Scientist: The starting design is a nanobody against a DUF7878 domain-containing protein from Chitinophaga.

Target: MVKITFQITDTPTADTGLDALAYMEGDMQIHLHNTLFVSLPRTLLLDFAGFAQRWLDNHETSPSAYLPMNQEEAVLSIEKAGAGHYRITAANAEKGDFPPVKEEHVAEAFAKFLDELEKELRK

Starting nanobody: EVQLVESGGGLVQPGGSLRLSCVGSGRDSRMDLAGWYRQAPGQEPEFLARILLLDGTNYADSVKGRFTISRDLAKSTVYLQMDYLKPEDTAVYYCNAYMLSIGRLAWGQGTQVTVSS

With each chain numbered sequentially, how does it sit?

Colleague: All the structures and binding outcomes here are computed, not measured. The nanobody's Leu33, Tyr98 and Leu105 cover a hydrophobic patch formed by the target's Leu18, Ala22 and Leu46. CDR2 lies along the target helix bearing Glu118 and Arg122, while CDR3 reaches the helix bearing Arg54. The framework's Tyr37 and Phe47 meet the target loop around Asp15 and Gly17.

Scientist: Take Arg30 to Pro in CDR1 with Leu100 to Ala in CDR3. Gain, loss or no change?

Colleague: A large predicted loss. Leu100 rests against the target's Ala49, Gly50 and Gln53, whereas the short alanine only grazes that helix. Position 30 goes from slight contact to nothing steady. Lost packing is a plausible cause, but proline could also disturb CDR1.

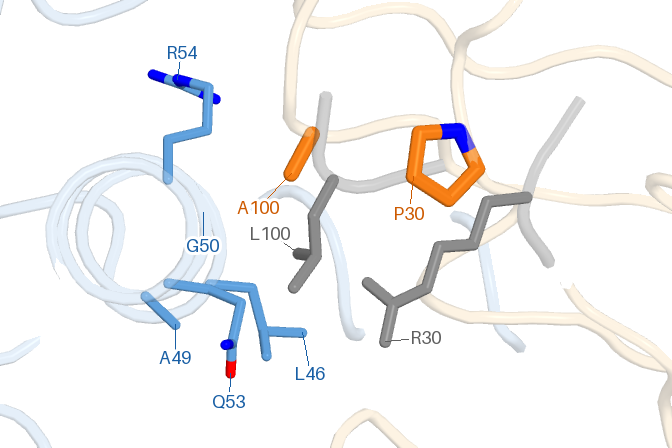
Leu100 to Ala and Arg30 to Pro, with old side chains gray, new ones orange, and target residues including Ala49, Gly50 and Gln53 blue. These views use one predicted model apiece and draw its polar contacts as dashes; some don't hold up in repeat predictions, and the text doesn't count them.

Scientist: Give a verdict on Leu53 to His in CDR2: tighter, looser or the same?

Colleague: Tighter, as modelled, so it becomes the current lead. Leucine offers only a backbone hydrogen bond to the target's Glu118. Histidine keeps that, packs against Leu114 and Glu118, and hydrogen-bonds to Glu118 and the Leu114 backbone. A polar side chain may suit this partly charged spot better.

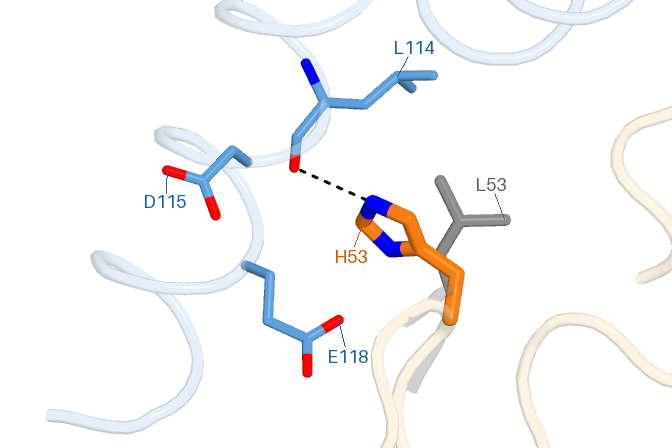
Leu53 to His, beside the target's Leu114, Asp115 and Glu118.

Scientist: Is binding better after Asn58 to Asp in CDR2 and Ser101 to Lys in CDR3?

Colleague: Better, by prediction, and both are carried forward. Asp58 trades a hydrogen bond to the backbone of the target's Arg122 for a salt bridge with that residue. Ser101 hardly reaches the target, but lysine lies along its Gln53 and Arg54 and pairs with its Asp57. Both new charges meet their opposites, so either could be responsible.

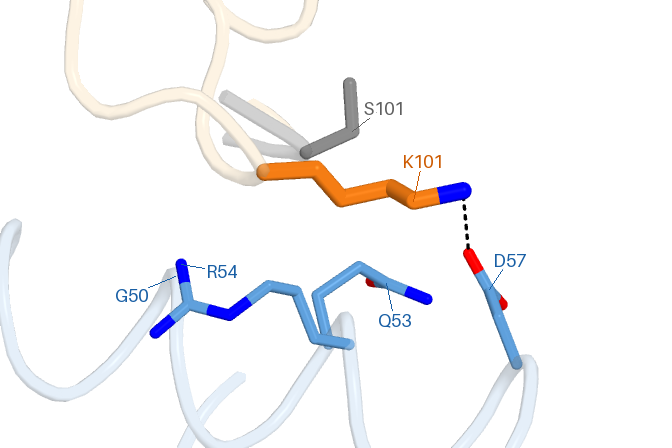
Ser101 to Lys, with the target's Gln53, Arg54 and Asp57.

Scientist: Does Asp58 to Tyr bring a gain, a loss or no change?

Colleague: A computed loss. Tyrosine still touches the target's Ala14 but cannot form the salt bridge with Arg122, and the binder's Leu52 and Thr57 also let go of that arginine. The aspartate probably helps hold this stretch of CDR2 in place.

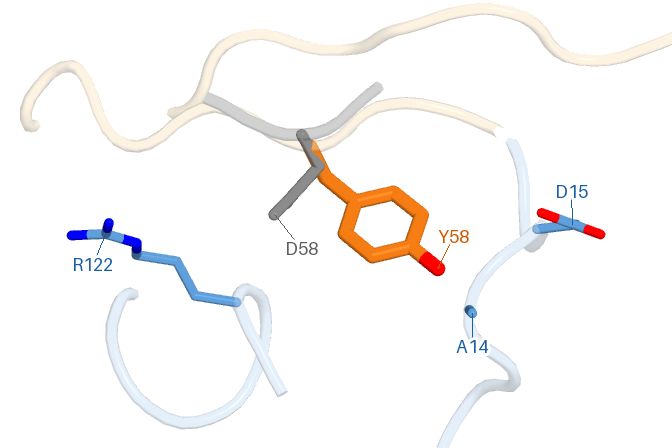
Asp58 to Tyr, near the target's Ala14, Asp15 and Arg122.

Scientist: Your verdict on Ser29 to Phe in CDR1 with Gly56 to Ser in CDR2?

Colleague: Looser, in the prediction. Position 29 has no lasting contact either way. Ser56 keeps glycine's backbone bond to the target's Glu118, adds a side-chain bond to it and packs against Arg122. However, the binder's Leu52 loses Arg122, and its His53 loses the bond to Leu114. Serine may crowd the loop, though Phe29 could share the blame.

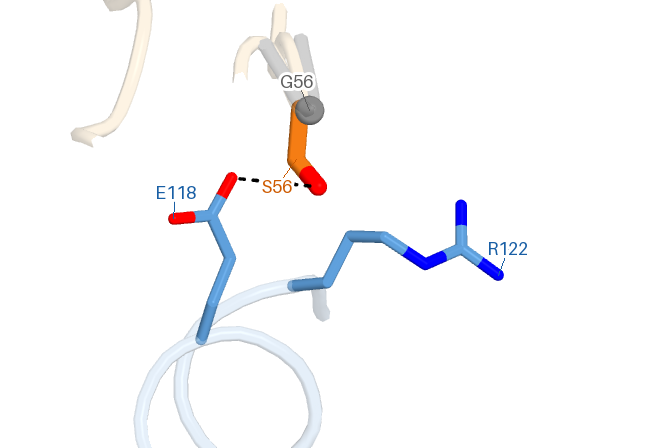
Gly56 to Ser, beside the target's Glu118 and Arg122.

Scientist: Is binding better with Gly56 to Asn and Asp58 to Glu?

Colleague: No, it's predicted to be far worse. Asn56 adds hydrogen bonds to the target's Glu118 and Arg122, but the binder's Leu52 and His53 again lose contacts. Glu58 only brushes Leu121 and Arg122, and the salt bridge is gone. The right charge may be insufficient at the wrong length, although the mutations can't be judged separately.

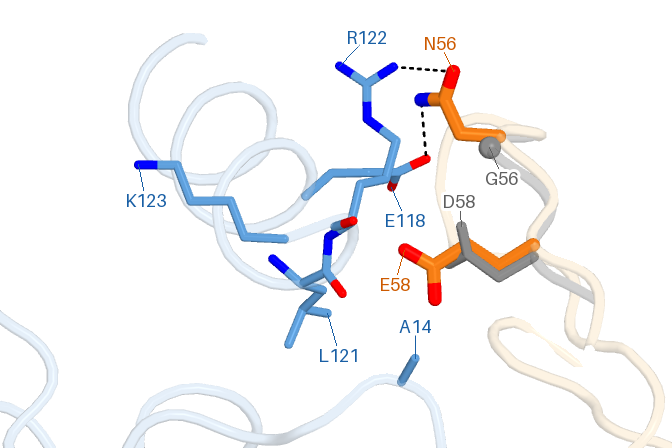
Gly56 to Asn and Asp58 to Glu, with target residues including Ala14, Glu118 and Arg122.

Scientist: Gain, loss or no change from Leu33 to Pro in CDR1?

Colleague: A large predicted loss. Leucine nestles against the target's Leu18 and Leu46; with proline, no reliable bound arrangement emerges. Proline has less reach and no backbone NH, so it may both vacate the hydrophobic patch and distort the binder's strand.

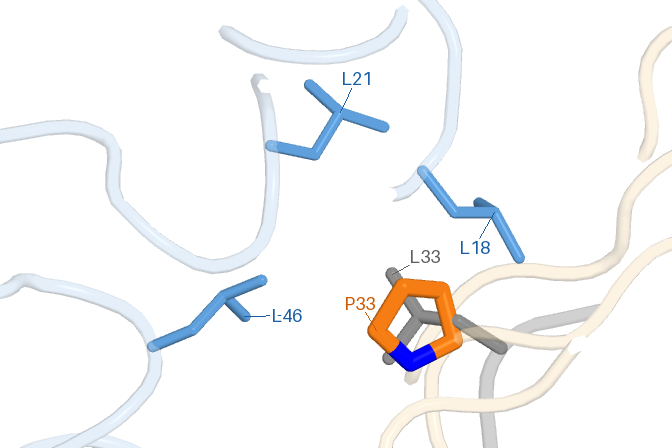
Leu33 to Pro, with the target's Leu18, Leu21 and Leu46.

Scientist: Tighter, looser or the same for Gly56 to Ser with Gly103 to Ser in CDR3?

Colleague: About the same, as computed, so the current lead stays. Ser56 makes the same exchange as before, gaining contacts with the target's Glu118 and Arg122 while its neighbors lose some. Position 103, previously without a stable partner, hydrogen-bonds to the target's Asp47. A benefit there might offset a cost at 56.

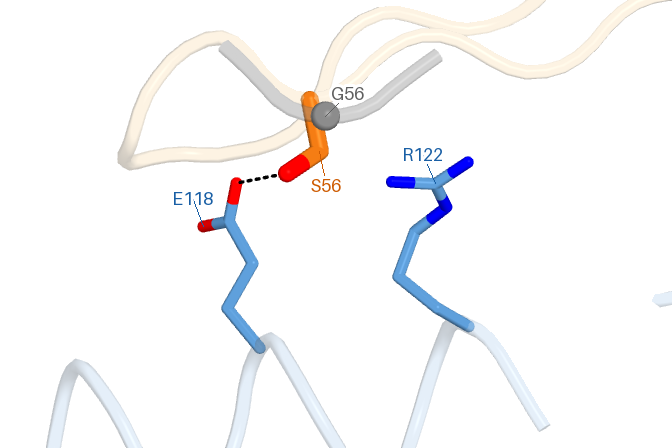
Gly56 to Ser, with the target's Glu118 and Arg122.

Scientist: Is binding better after Asp55 to Gly in CDR2 with Gly103 to Ser?

Colleague: Yes, the model favors it, and this variant becomes the current lead. Ser103 again bonds to the target's Asp47. Position 55 only skims Glu118 before and after, though removing an acid near that glutamate could ease repulsion. Neither mutation appears alone, so the credit stays open.

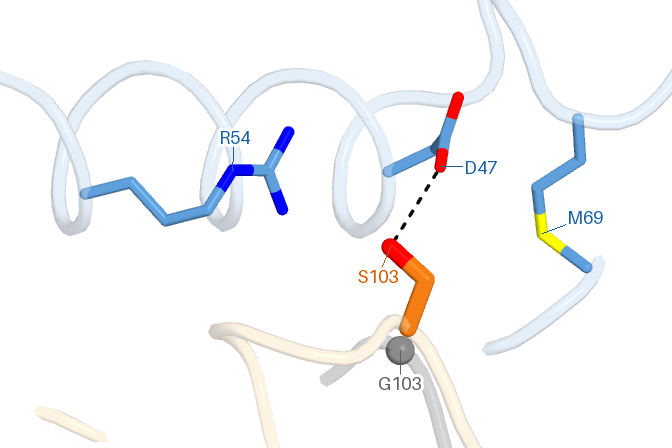
Gly103 to Ser, near the target's Asp47, Arg54 and Met69.

Scientist: Gain, loss or no change from Ala97 to Thr in CDR3?

Colleague: Essentially no predicted change, and it isn't kept. Both residues make only glancing contact with the target's Leu18, so the added hydroxyl and methyl seem to have little to work with.

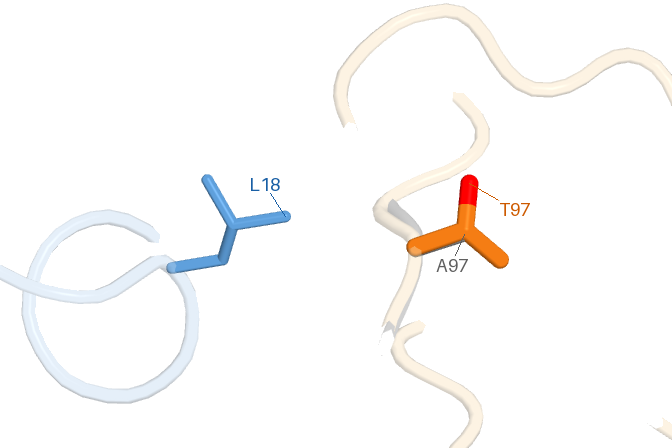
Ala97 to Thr, near the target's Leu18.

Scientist: What's the verdict on Leu54 to Gly in CDR2?

Colleague: Much the same in the model, so leucine stays. Its packing against the target's Asp115 and Glu118 disappears, but the backbone hydrogen bond to Glu118 survives. A hydrophobic side chain resting on acidic residues probably contributes little.

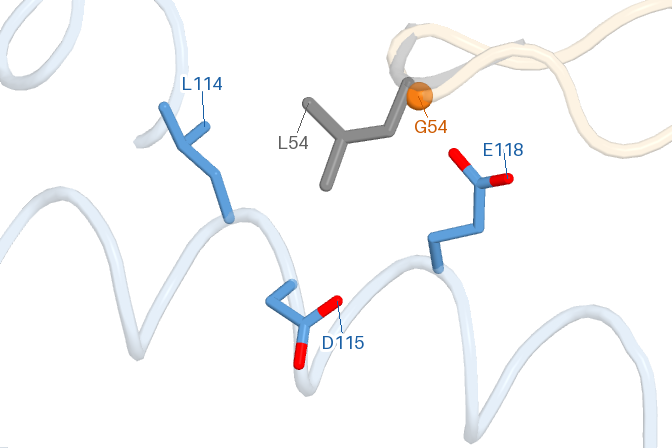
Leu54 to Gly, beside the target's Leu114, Asp115 and Glu118.

Scientist: Is binding better after Leu33 to Phe with Tyr98 to Asn in CDR3?

Colleague: No, it's expected to be much worse. Phe33 still packs against the target's Leu18 and Leu46, but Asn98 gives up tyrosine's close fit on Ala22 and Leu46. The binder's Asp58 also loses its salt bridge. A small polar residue likely covers the patch poorly, though phenylalanine's bulk may contribute.

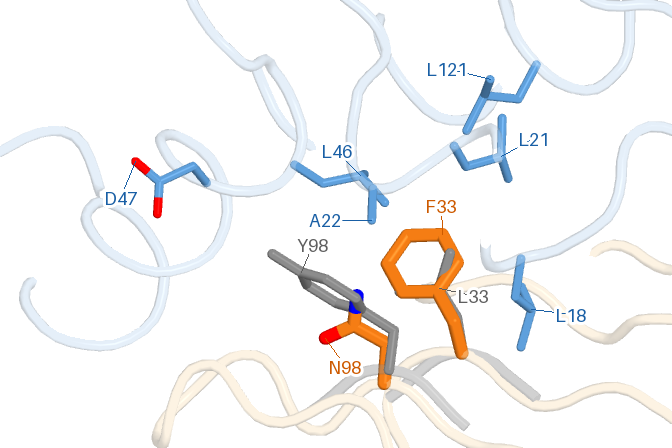
Leu33 to Phe and Tyr98 to Asn, with target residues including Leu18, Ala22 and Leu46.

Scientist: Gain, loss or no change from His53 to Leu with Lys101 to Arg?

Colleague: A modelled loss. Leu53 still packs against the target's Leu114 and Glu118, but loses Leu117 and the hydrogen bond to Leu114. Arg101 keeps the salt bridge with the target's Asp57 while slipping off its Gln53. Undoing the earlier histidine gain could explain it, without clearing arginine.

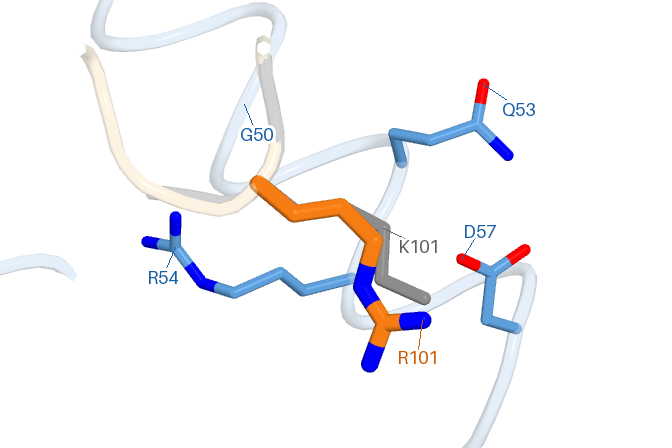
Lys101 to Arg, with the target's Gln53, Arg54 and Asp57.

Scientist: Your verdict on Leu54 to Ile with Asn96 to Gln in CDR3?

Colleague: About the same predicted binding, so neither is kept. Ile54 adds packing on the target's Leu114. Gln96 keeps asparagine's contact with Leu18 and adds hydrogen bonds to Asp19 and the Leu18 backbone. Meanwhile, the binder's Arg50 loses its bonds to the backbone of Ala14 and Thr16, so the changes may cancel.

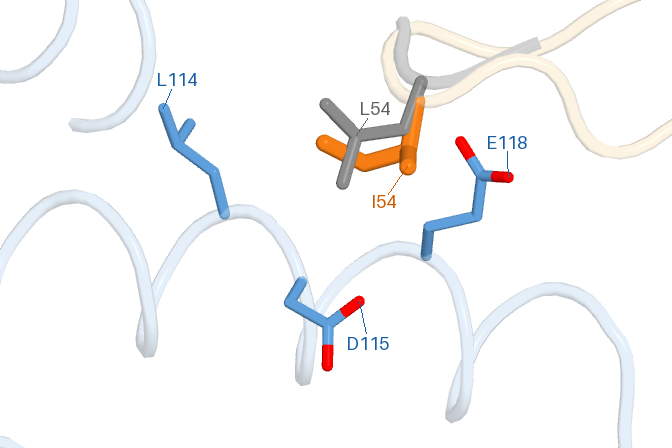
Leu54 to Ile, near the target's Leu114, Asp115 and Glu118.

Scientist: Is binding better after His53 to Asn with Arg104 to Ile in CDR3?

Colleague: Not better; the prediction is roughly unchanged, and the current lead stays. Asn53 retains only the backbone bond to the target's Glu118, dropping histidine's contacts with Leu114 and Leu117. Position 104 loses a faint touch on Met69. The contacts don't explain why this costs so little, and they caution against treating histidine as essential.

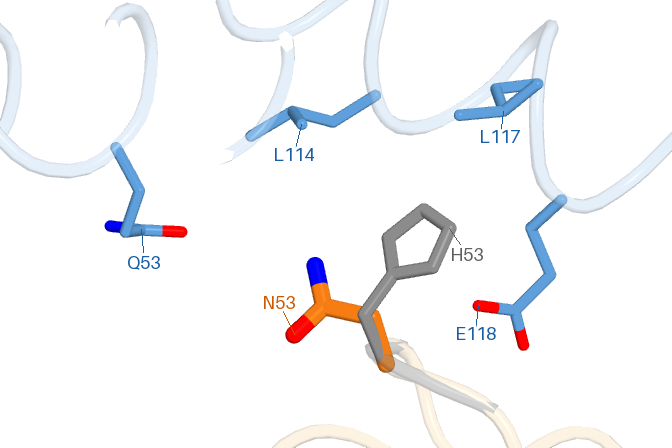
His53 to Asn, with the target's Leu114, Leu117 and Glu118.

Scientist: Gain, loss or no change from Tyr98 to Asp?

Colleague: A large computed loss, with no trustworthy placement on the target. Tyrosine covers the target's Ala22 and Leu46. Aspartate would take away that ring and put a negative charge on a hydrophobic patch near Asp47, which is probably a poor match.

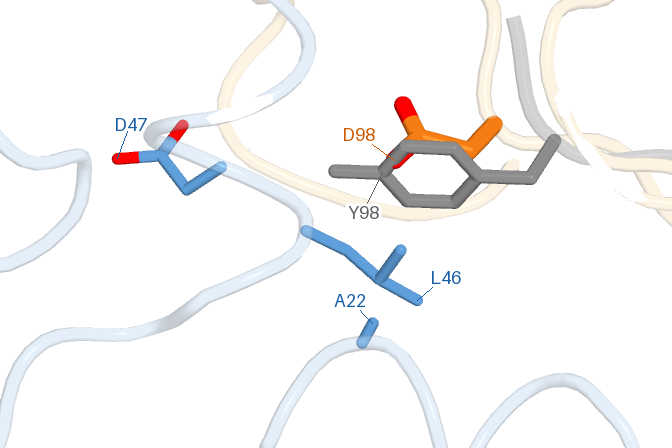
Tyr98 to Asp, with the target's Ala22, Leu46 and Asp47.

Scientist: Which design comes out best overall?

Colleague: The one carrying Leu53 to His, Asp55 to Gly, Asn58 to Asp, Ser101 to Lys and Gly103 to Ser. It is predicted to bind far better than the start, with a confidently modelled interface.

Its sequence is: EVQLVESGGGLVQPGGSLRLSCVGSGRDSRMDLAGWYRQAPGQEPEFLARILHLGGTDYADSVKGRFTISRDLAKSTVYLQMDYLKPEDTAVYYCNAYMLKISRLAWGQGTQVTVSS

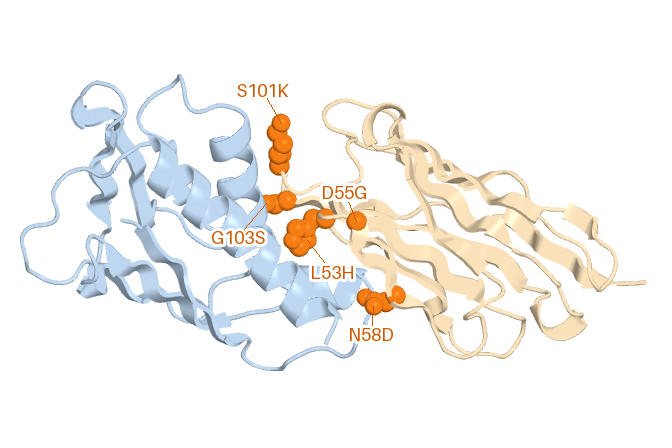
The whole final complex, with the target pale blue, the binder pale orange and side chains that differ from the start as orange spheres.

Scientist: So what does this target want from a binder?

Colleague: The predictions favor hydrophobic cover for the target's Leu18, Ala22 and Leu46, supplied by the binder's Leu33 and Tyr98, with Leu100 nearby. They also favor CDR2 backbone bonds to Glu118, alongside a polar residue at binder position 53, best supported for histidine, and glycine at 56.

Around that core, the favored design pairs its Asp58 with the target's Arg122, its Lys101 with Asp57 and its Ser103 with Asp47, though the last two are never tested alone. Binder positions 54 and 97 tolerate the substitutions tried. The predictions argue against proline at 33, small polar or acidic residues at 98 and, less certainly, trimming Leu100. They also disfavor replacements at 58 that lose the salt bridge, and give no reward for new hydrogen bonds that displace existing contacts.